# Side chains at the interface of a minibinder and a bacterial ATPase

The target is an ATPase from Flavobacteriaceae, or possibly one domain of it. The site comprises a glycine-rich loop and the surrounding helices and loops, which present both nonpolar and charged side chains.

Target sequence: MNSKKVVITGGPGTGKSSIINHLKNLGFTCYDEIARDITLEARQNGIDQLFLSEPLLFSQKLLDGRAEQFHKAHNEGQPAVFLDRGIPDIVAYMEYSGDSYPHHFVEACKTHRYDKVFILAPWRDIFVSDSERYENFEEASAIHDQLVKTYTRFGYDLIDVPFESIEKRTNFLLDTLNLK

Starting binder, a helical protein of 93 residues: MELTKEQEEVLEKLAERIEELEEILRENGGDVDEDFIADVLFLEFSAEEKKLAVEMYNEVDPEEYPEEVRNAEILFNAMAELAPLFNSFGIFN

The predicted pose of the binder on its target:
């Protein structure tokens, strides 16, 4: 029996980690974001900013780790497994920069099909106290738009998570998935 | 050990902004989420301010300046997670 693979994605300033932590506290299986682990592991081995010095290696490590998460999630004995970001996040960020990238990243997005994708938008109210903070919100919003564009390109109907408390946002996810 | 004036200014900015963000989150019905706060700090702090925070986290004694080191750690953790996402966009060729 395979599990429903549910991606939770979003740019900075969206509260994604709190939802993942709440799901874990409720007893759901969640696979964590791995970019931080890759970065910190490289620093322990003397490479302070792997994403700058070896950007394709960094992206490949992300792809390998998220593919591993996908396969582990597929074999879970749960109705749903939640993944903190998906393989298309890698392509979204490469497209945001406008740089070319190896086609096998696109093929990985096609061959690893998630069942549901939830997306969180940045919270405008945190950023609007002055013009400098508002410019940061516009950058966060541009990253959000790129995530939507890329996931849509790969055939997903993204489900927007409303701006609510952590508990209400989590209940929204579970209600949508019929997991109450 | 004694903090430089520049270090004190960054730590004061960190402490003030973290407290403000915690209040905003609570007022909007949310639980305090340190990673959410870290994301916002990452977007708002300049490269020089980030450099000073990393220096504080790495060099300052947490027993002597526990709150300051903890606040610097919040920003450091966001740098570890978010910088690869933003920076990797500019280097793929």
């Amino acid at each position: 029996m395979n599990s429903k693979k549910v991606v939770i994605t979003g740019g900075p300033g969206t509260g994604k980690s709190s939802i993942i932590n709440h799901l874990k506290n409720l007893g759901f299986t969640c696979y964590d974001e791995i970019a931080r682990d890759i970065t910190l592991e490289a620093r322990q081995n003397g490479i302070d900013q792997l994403f700058l010095s070896e950007p394709l290696l960094f992206s490949q490590k992300l792809l390998d780790g998220r593919a591993e998460q996908f396969h582990k999630a597929h074999n879970e004995g749960q109705p749903a497994v939640f993944l903190d970001r998906g393989i298309p996040d890698i392509v979204a960020y490469m497209e945001y920069s406008g740089d070319s990238y190896p086609h096998h990243f696109v093929e990985a997005c096609k061959t690893h099909r998630y069942d549901k994708v939830f997306i969180l938008a940045p919270w405008r109210d945190i950023f609007v106290s002055d013009s400098e903070r508002y410019e940061n919100f516009e950058e966060a919003s541009a990253i959000h738009d790129q995530l939507v564009k890329t996931y849509t390109r790969f055939g997903y109907d993204l489900i927007d998570v409303p701006f609510e408390s952590i508990e209400k946002r989590t209940n929204f996810l579970l209600d949508t998935l019929n997991l109450k | 050990m004694e903090l430089t004036k520049e270090q004190e200014e960054v730590l004061e900015k960190l402490a003030e902004r973290i407290e403000e963000l915690e209040e905003i989150l609570r007022e909007n019905g949310g639980d305090v989420d340190e990673d959410f706060i870290a994301d916002v700090l990452f977007l708002e702090f300049s490269a020089e301010e980030k450099k000073l925070a990393v220096e504080m986290y790495n060099e300052v004694d947490p027993e002597e300046y526990p709150e300051e080191v903890r606040n610097a750690e919040i920003l450091f953790n966001a740098m570890a997670e978010l910088a690869p996402l933003f920076n990797s966009f500019g280097i793929f060729n």

All structures and outcomes here are computed predictions, untested by experiment. Each design is made from and compared with the best one so far, called the reference.

## Helix 4 and the binder's tail

The first design combines N77Y and I91L. In binder helix 4, Asn77 hydrogen-bonds to the target's Arg36, while Ile91 in the tail has no steady partner. The pair yields a binder predicted to grip about as firmly as the reference. Tyr77 rests against Arg36 without the hydrogen bond, and the pose shifts so that binder Asp35 forms a salt bridge with that arginine, perhaps compensating.

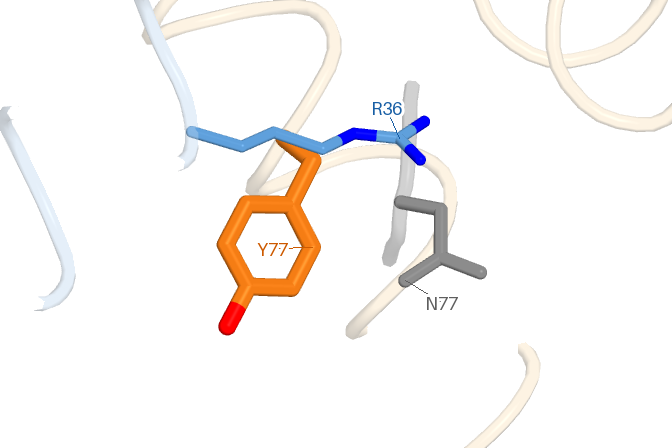
N77Y beside target Arg36, with the old side chain gray, the new one orange and target residues blue. Throughout, dashed lines are the polar contacts of just the one model drawn; the text goes by what most predictions agree on, which may be fewer bonds.

Next, I91L alone changes that unengaged tail residue. In simulations of the complex, this variant is predicted to bind about as favorably as the reference. Leu91 only grazes the target's Gln49, so the swap probably has little to act on.

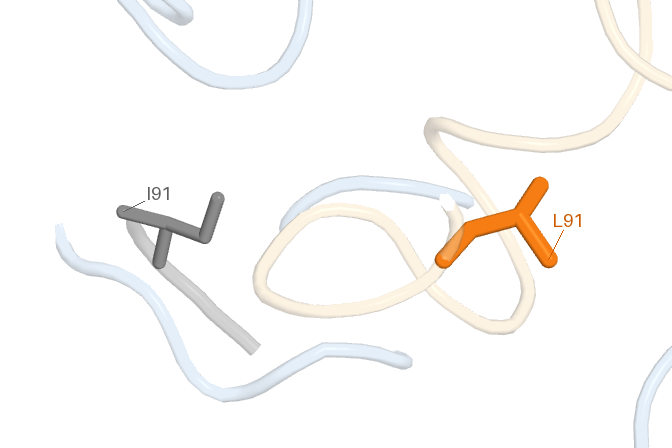
I91L, with the old binder laid onto the new pose and no target residue near enough to draw.

N77D and P84I replace the asparagine bonded to target Arg36 and a proline lying against target Phe51 and Phe58. The predicted binding outlook is negative. No reliable pose emerges, so contacts cannot explain the loss, and neither edit can be singled out.

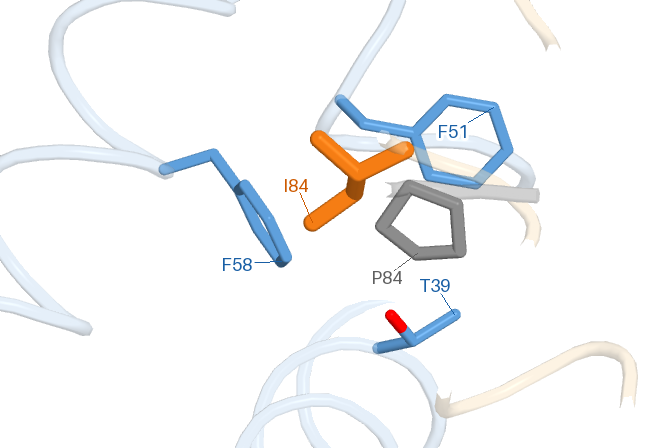
P84I laid onto the earlier design's pose, near target Thr39, Phe51 and Phe58.

F89V shrinks a side chain that leans on the target's Tyr96. The variant's affinity is estimated to be close to that of the reference. Val89 makes no lasting contact, suggesting that the contact with Tyr96 contributes little. The starting binder remains the reference.

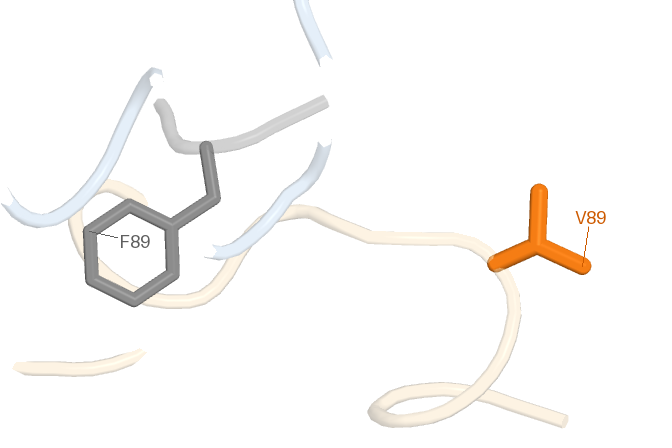
F89V, with the old binder laid onto the new pose and no target residue near enough to draw.

## Across helices 2, 3 and 4

F36T and D39L both alter binder helix 2. Phe36 covers the target's Gly13, Thr14, Gly15, Trp123 and Ile126, while Asp39 sits against target Pro12 and hydrogen-bonds to the Gly13 backbone. Following these edits, the binder is expected to bind far less tightly. It cannot be placed with confidence. A glycine-rich loop exposes backbone that suits both a flat ring and a hydrogen-bond acceptor, so either loss could be responsible.

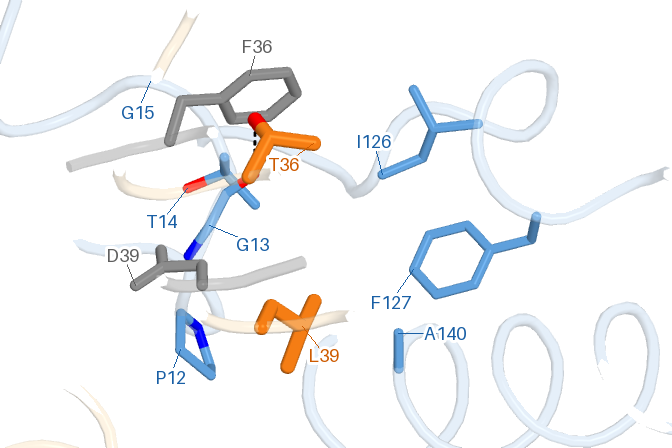
F36T and D39L with target Pro12 through Gly15, Ile126, Phe127 and Ala140.

N77Y now appears alone, again replacing the hydrogen-bond partner of target Arg36. It yields a binder modelled to hold on about as firmly as the reference. Tyr77 touches the target's Arg36 and Leu40, while binder Glu81 pairs with Arg36 and binder Asn58 bonds to target Arg43. These gains may offset the lost bond.

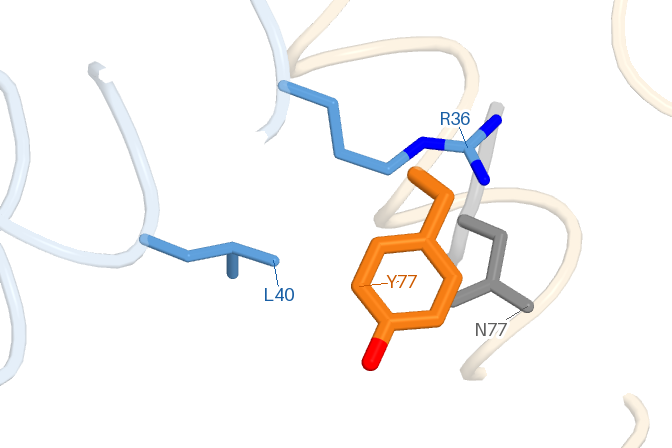
N77Y beside target Arg36 and Leu40.

F86L and F89T remove two rings from helix 4. Phe86 contacts the target's Pro12, Glu139 and Ile143, and Phe89 contacts its Tyr96. In simulations, this variant is predicted to bind more favorably than the reference, and both edits carry forward. Leu86 keeps Ile143, Thr89 meets target Leu52, and binder Asn77 loses its hydrogen bond. Smaller side chains may let the helix settle differently, but the contacts do not clearly explain the gain, and neither edit is isolated.

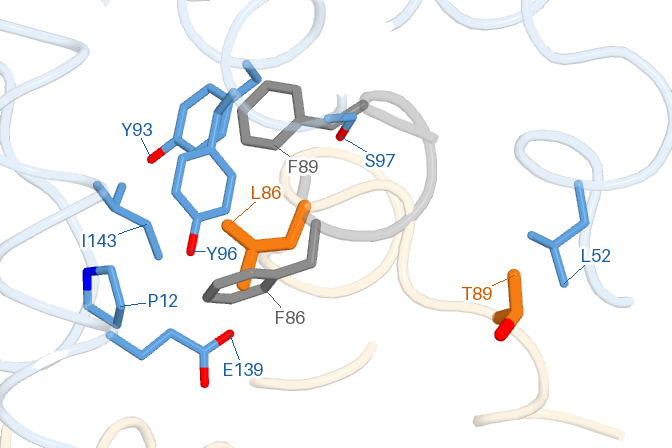
F86L and F89T among target Pro12, Leu52, Tyr93, Tyr96, Ser97, Glu139 and Ile143.

N58D puts a negative charge on helix 3, where Asn58 only brushes the target's Arg43. The computed binding outlook is neutral, and the edit is not kept. Asp58 does form a salt bridge with Arg43, but the cost of drawing both charges away from water may cancel the benefit.

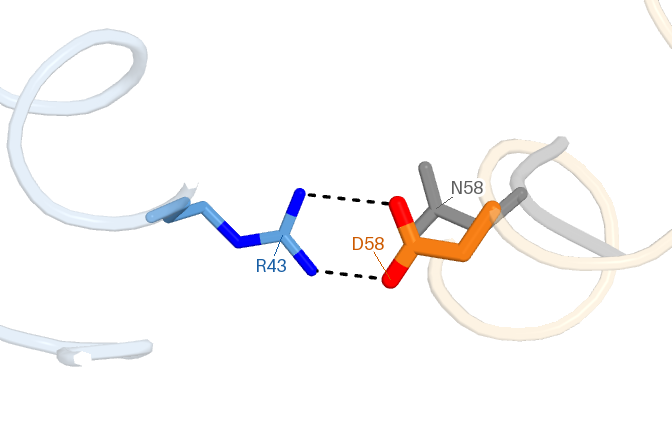
N58D beside target Arg43.

## Around the target's Pro12

L82F enlarges a helix 4 residue that scarcely reaches the target's Pro12 and Arg85. The variant's affinity is estimated to be far higher than that of the reference, which it replaces. Phe82 lies against target Gly11, Pro12 and Tyr93, with some contacts rearranging elsewhere. The broad ring probably fills space that leucine leaves open, and aromatic faces pair well with proline.

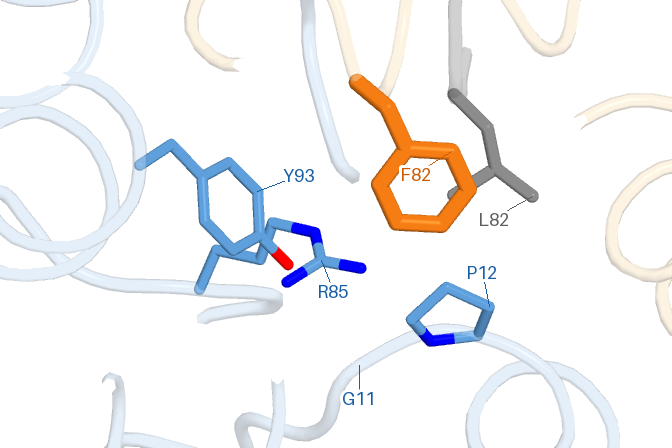
L82F among target Gly11, Pro12, Arg85 and Tyr93.

F82I exchanges the ring touching target Gly11, Pro12 and Tyr93 for a branched aliphatic chain. Following this edit, the binder is predicted to bind far less tightly. Ile82 retains only Pro12, and the pose shifts. Since leucine also falls short here, size and shape seem to matter beyond hydrophobicity.

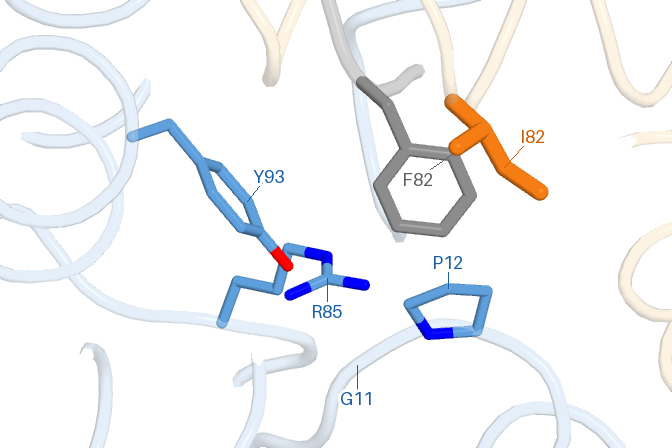
F82I among target Gly11, Pro12, Arg85 and Tyr93.

F36I and L43S return to helix 2. In the reference, Phe36 contacts the target's Gly13, Ile126 and Phe127, and Leu43 nestles among its Pro12, Phe127, Asn136, Glu139 and Ala140. The edits yield a binder predicted to grip far less firmly. Ile36 reaches only target Gly15, and Ser43 only Phe127. Lost nonpolar packing is the likely cause, though each edit's share is unknown.

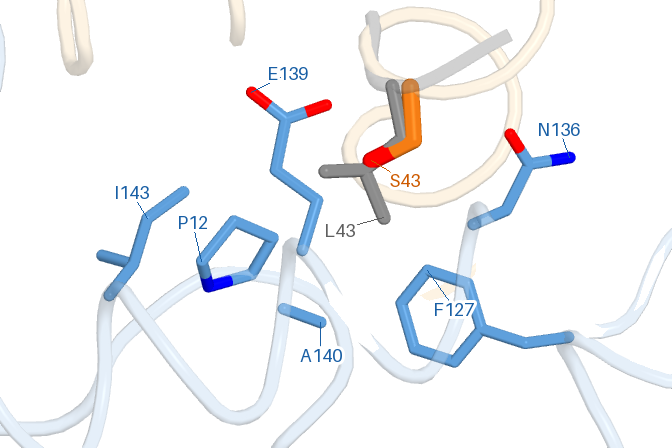
L43S among target Pro12, Phe127, Asn136, Glu139, Ala140 and Ile143.

L43F alone enlarges the leucine in that same pocket by target Pro12 and Phe127. In simulations, the variant is predicted to bind far less favorably than the reference. Phe43 keeps leucine's partners and adds target Ile143, but the pose shifts, and binder Arg17 and Ile24 lose their hold on target Asp130. The ring may be too bulky: touching more residues need not mean fitting better.

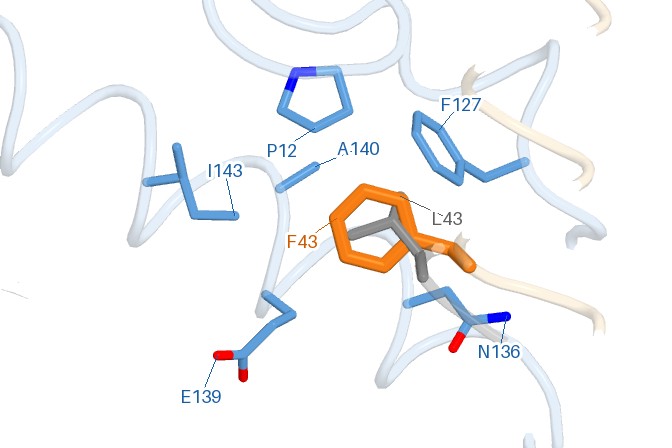
L43F among target Pro12, Phe127, Asn136, Glu139, Ala140 and Ile143.

## The flanking helices and the end of helix 4

I24E and T89K add charges at separate places. Ile24 in helix 1 rests on the target's Ser129 and Asp130, while Thr89 now skims its Asp99. The predicted binding outlook is negative. Glu24 forms a salt bridge with target Arg133, but the bridge from binder Arg17 to Asp130 disappears, and Lys89 merely grazes target Ser97 and Gly98. An acid near Asp130 may be unwelcome, although either edit could be responsible.

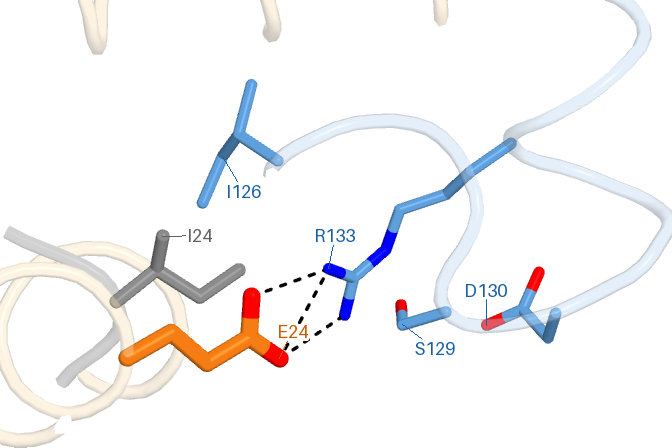
I24E near target Ile126, Ser129, Asp130 and Arg133.

Y57Q replaces a helix 3 tyrosine lying against the target's Arg43. The variant's affinity is estimated to be far lower than that of the reference. Gln57 hardly reaches target Gln49, and binder Glu73 pairs with Arg43 instead, apparently a poor substitute for a ring against arginine. Helix 1 also loses contacts, but it does so after several unrelated edits, so that change is hard to interpret.

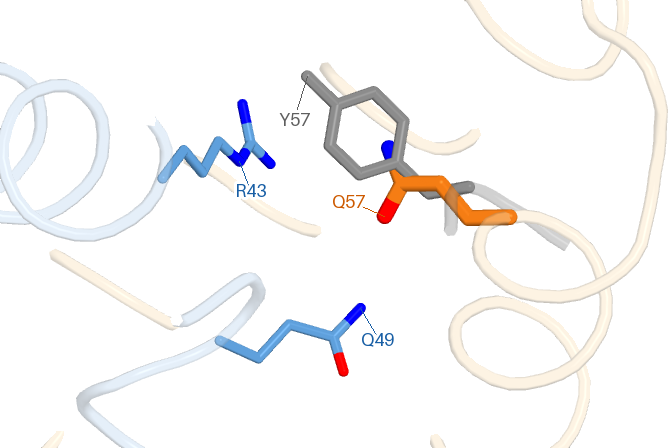
Y57Q near target Arg43 and Gln49.

T89F restores the starting ring where threonine only skims the target's Asp99. Following this edit, the binder is expected to bind more tightly, and it becomes the reference. Phe89 now lies on target Glu139 and Ile143, while the backbones of binder Pro84 and Leu85 hydrogen-bond to target Ser97. The ring takes over surface that Phe86 originally touched, which may explain why it matters here yet is dispensable in the starting binder.

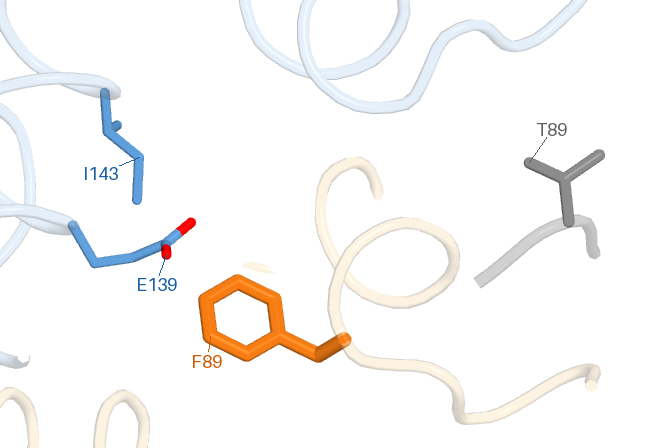
T89F beside target Glu139 and Ile143, with the old binder laid onto the new pose.

F89L puts a smaller nonpolar side chain in place of the ring on target Glu139 and Ile143. It yields a binder predicted to grip far less firmly than the reference. Leu89 finds no stable partner, suggesting that leucine, like threonine, lacks the reach for this patch.

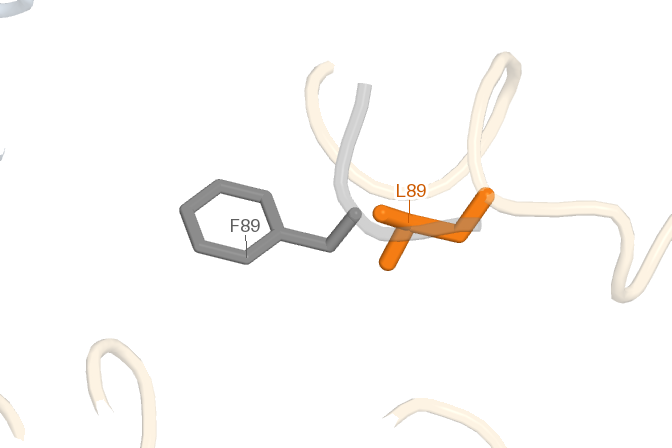
F89L, with the old binder laid onto the new pose and no target residue near enough to draw.

## The whole interface

The best design differs from the start by L82F and F86L, with position 89 back at phenylalanine. It is predicted to bind far better than the start, through a confidently modelled interface.

Final sequence: MELTKEQEEVLEKLAERIEELEEILRENGGDVDEDFIADVLFLEFSAEEKKLAVEMYNEVDPEEYPEEVRNAEILFNAMAEFAPLLNSFGIFN

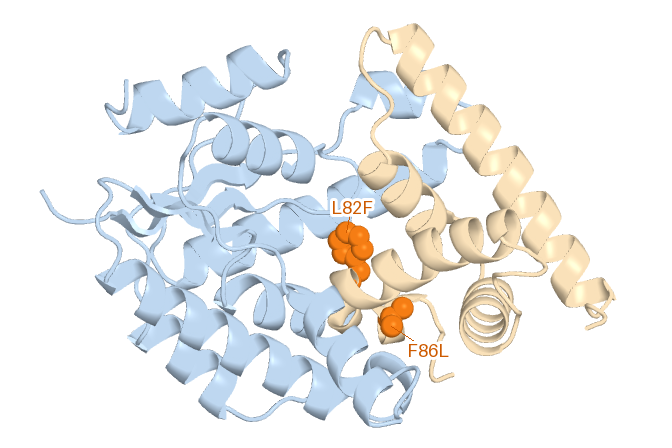
The final complex, with the target pale blue, the binder pale orange and side chains that differ from the start as orange spheres.

The predictions favor a close nonpolar fit around the target's Pro12, with an aromatic ring at binder position 82 and leucine at 43. They also favor Tyr57 against target Arg43 and, alongside Phe82 and Leu86, a phenylalanine at 89 reaching target Glu139 and Ile143. Binder Phe36 and Asp39 appear worth keeping on the glycine-rich loop, although the evidence for them, as for Leu86, comes from paired edits.

The binder tolerates Asp58, Tyr77 or Leu91 without predicted gain. The predictions disfavor leucine or isoleucine at 82, extra bulk at 43, and removing the ring at 57 or an engaged ring at 89. Across these designs, they reward side chains that match the available space more than they reward an added salt bridge.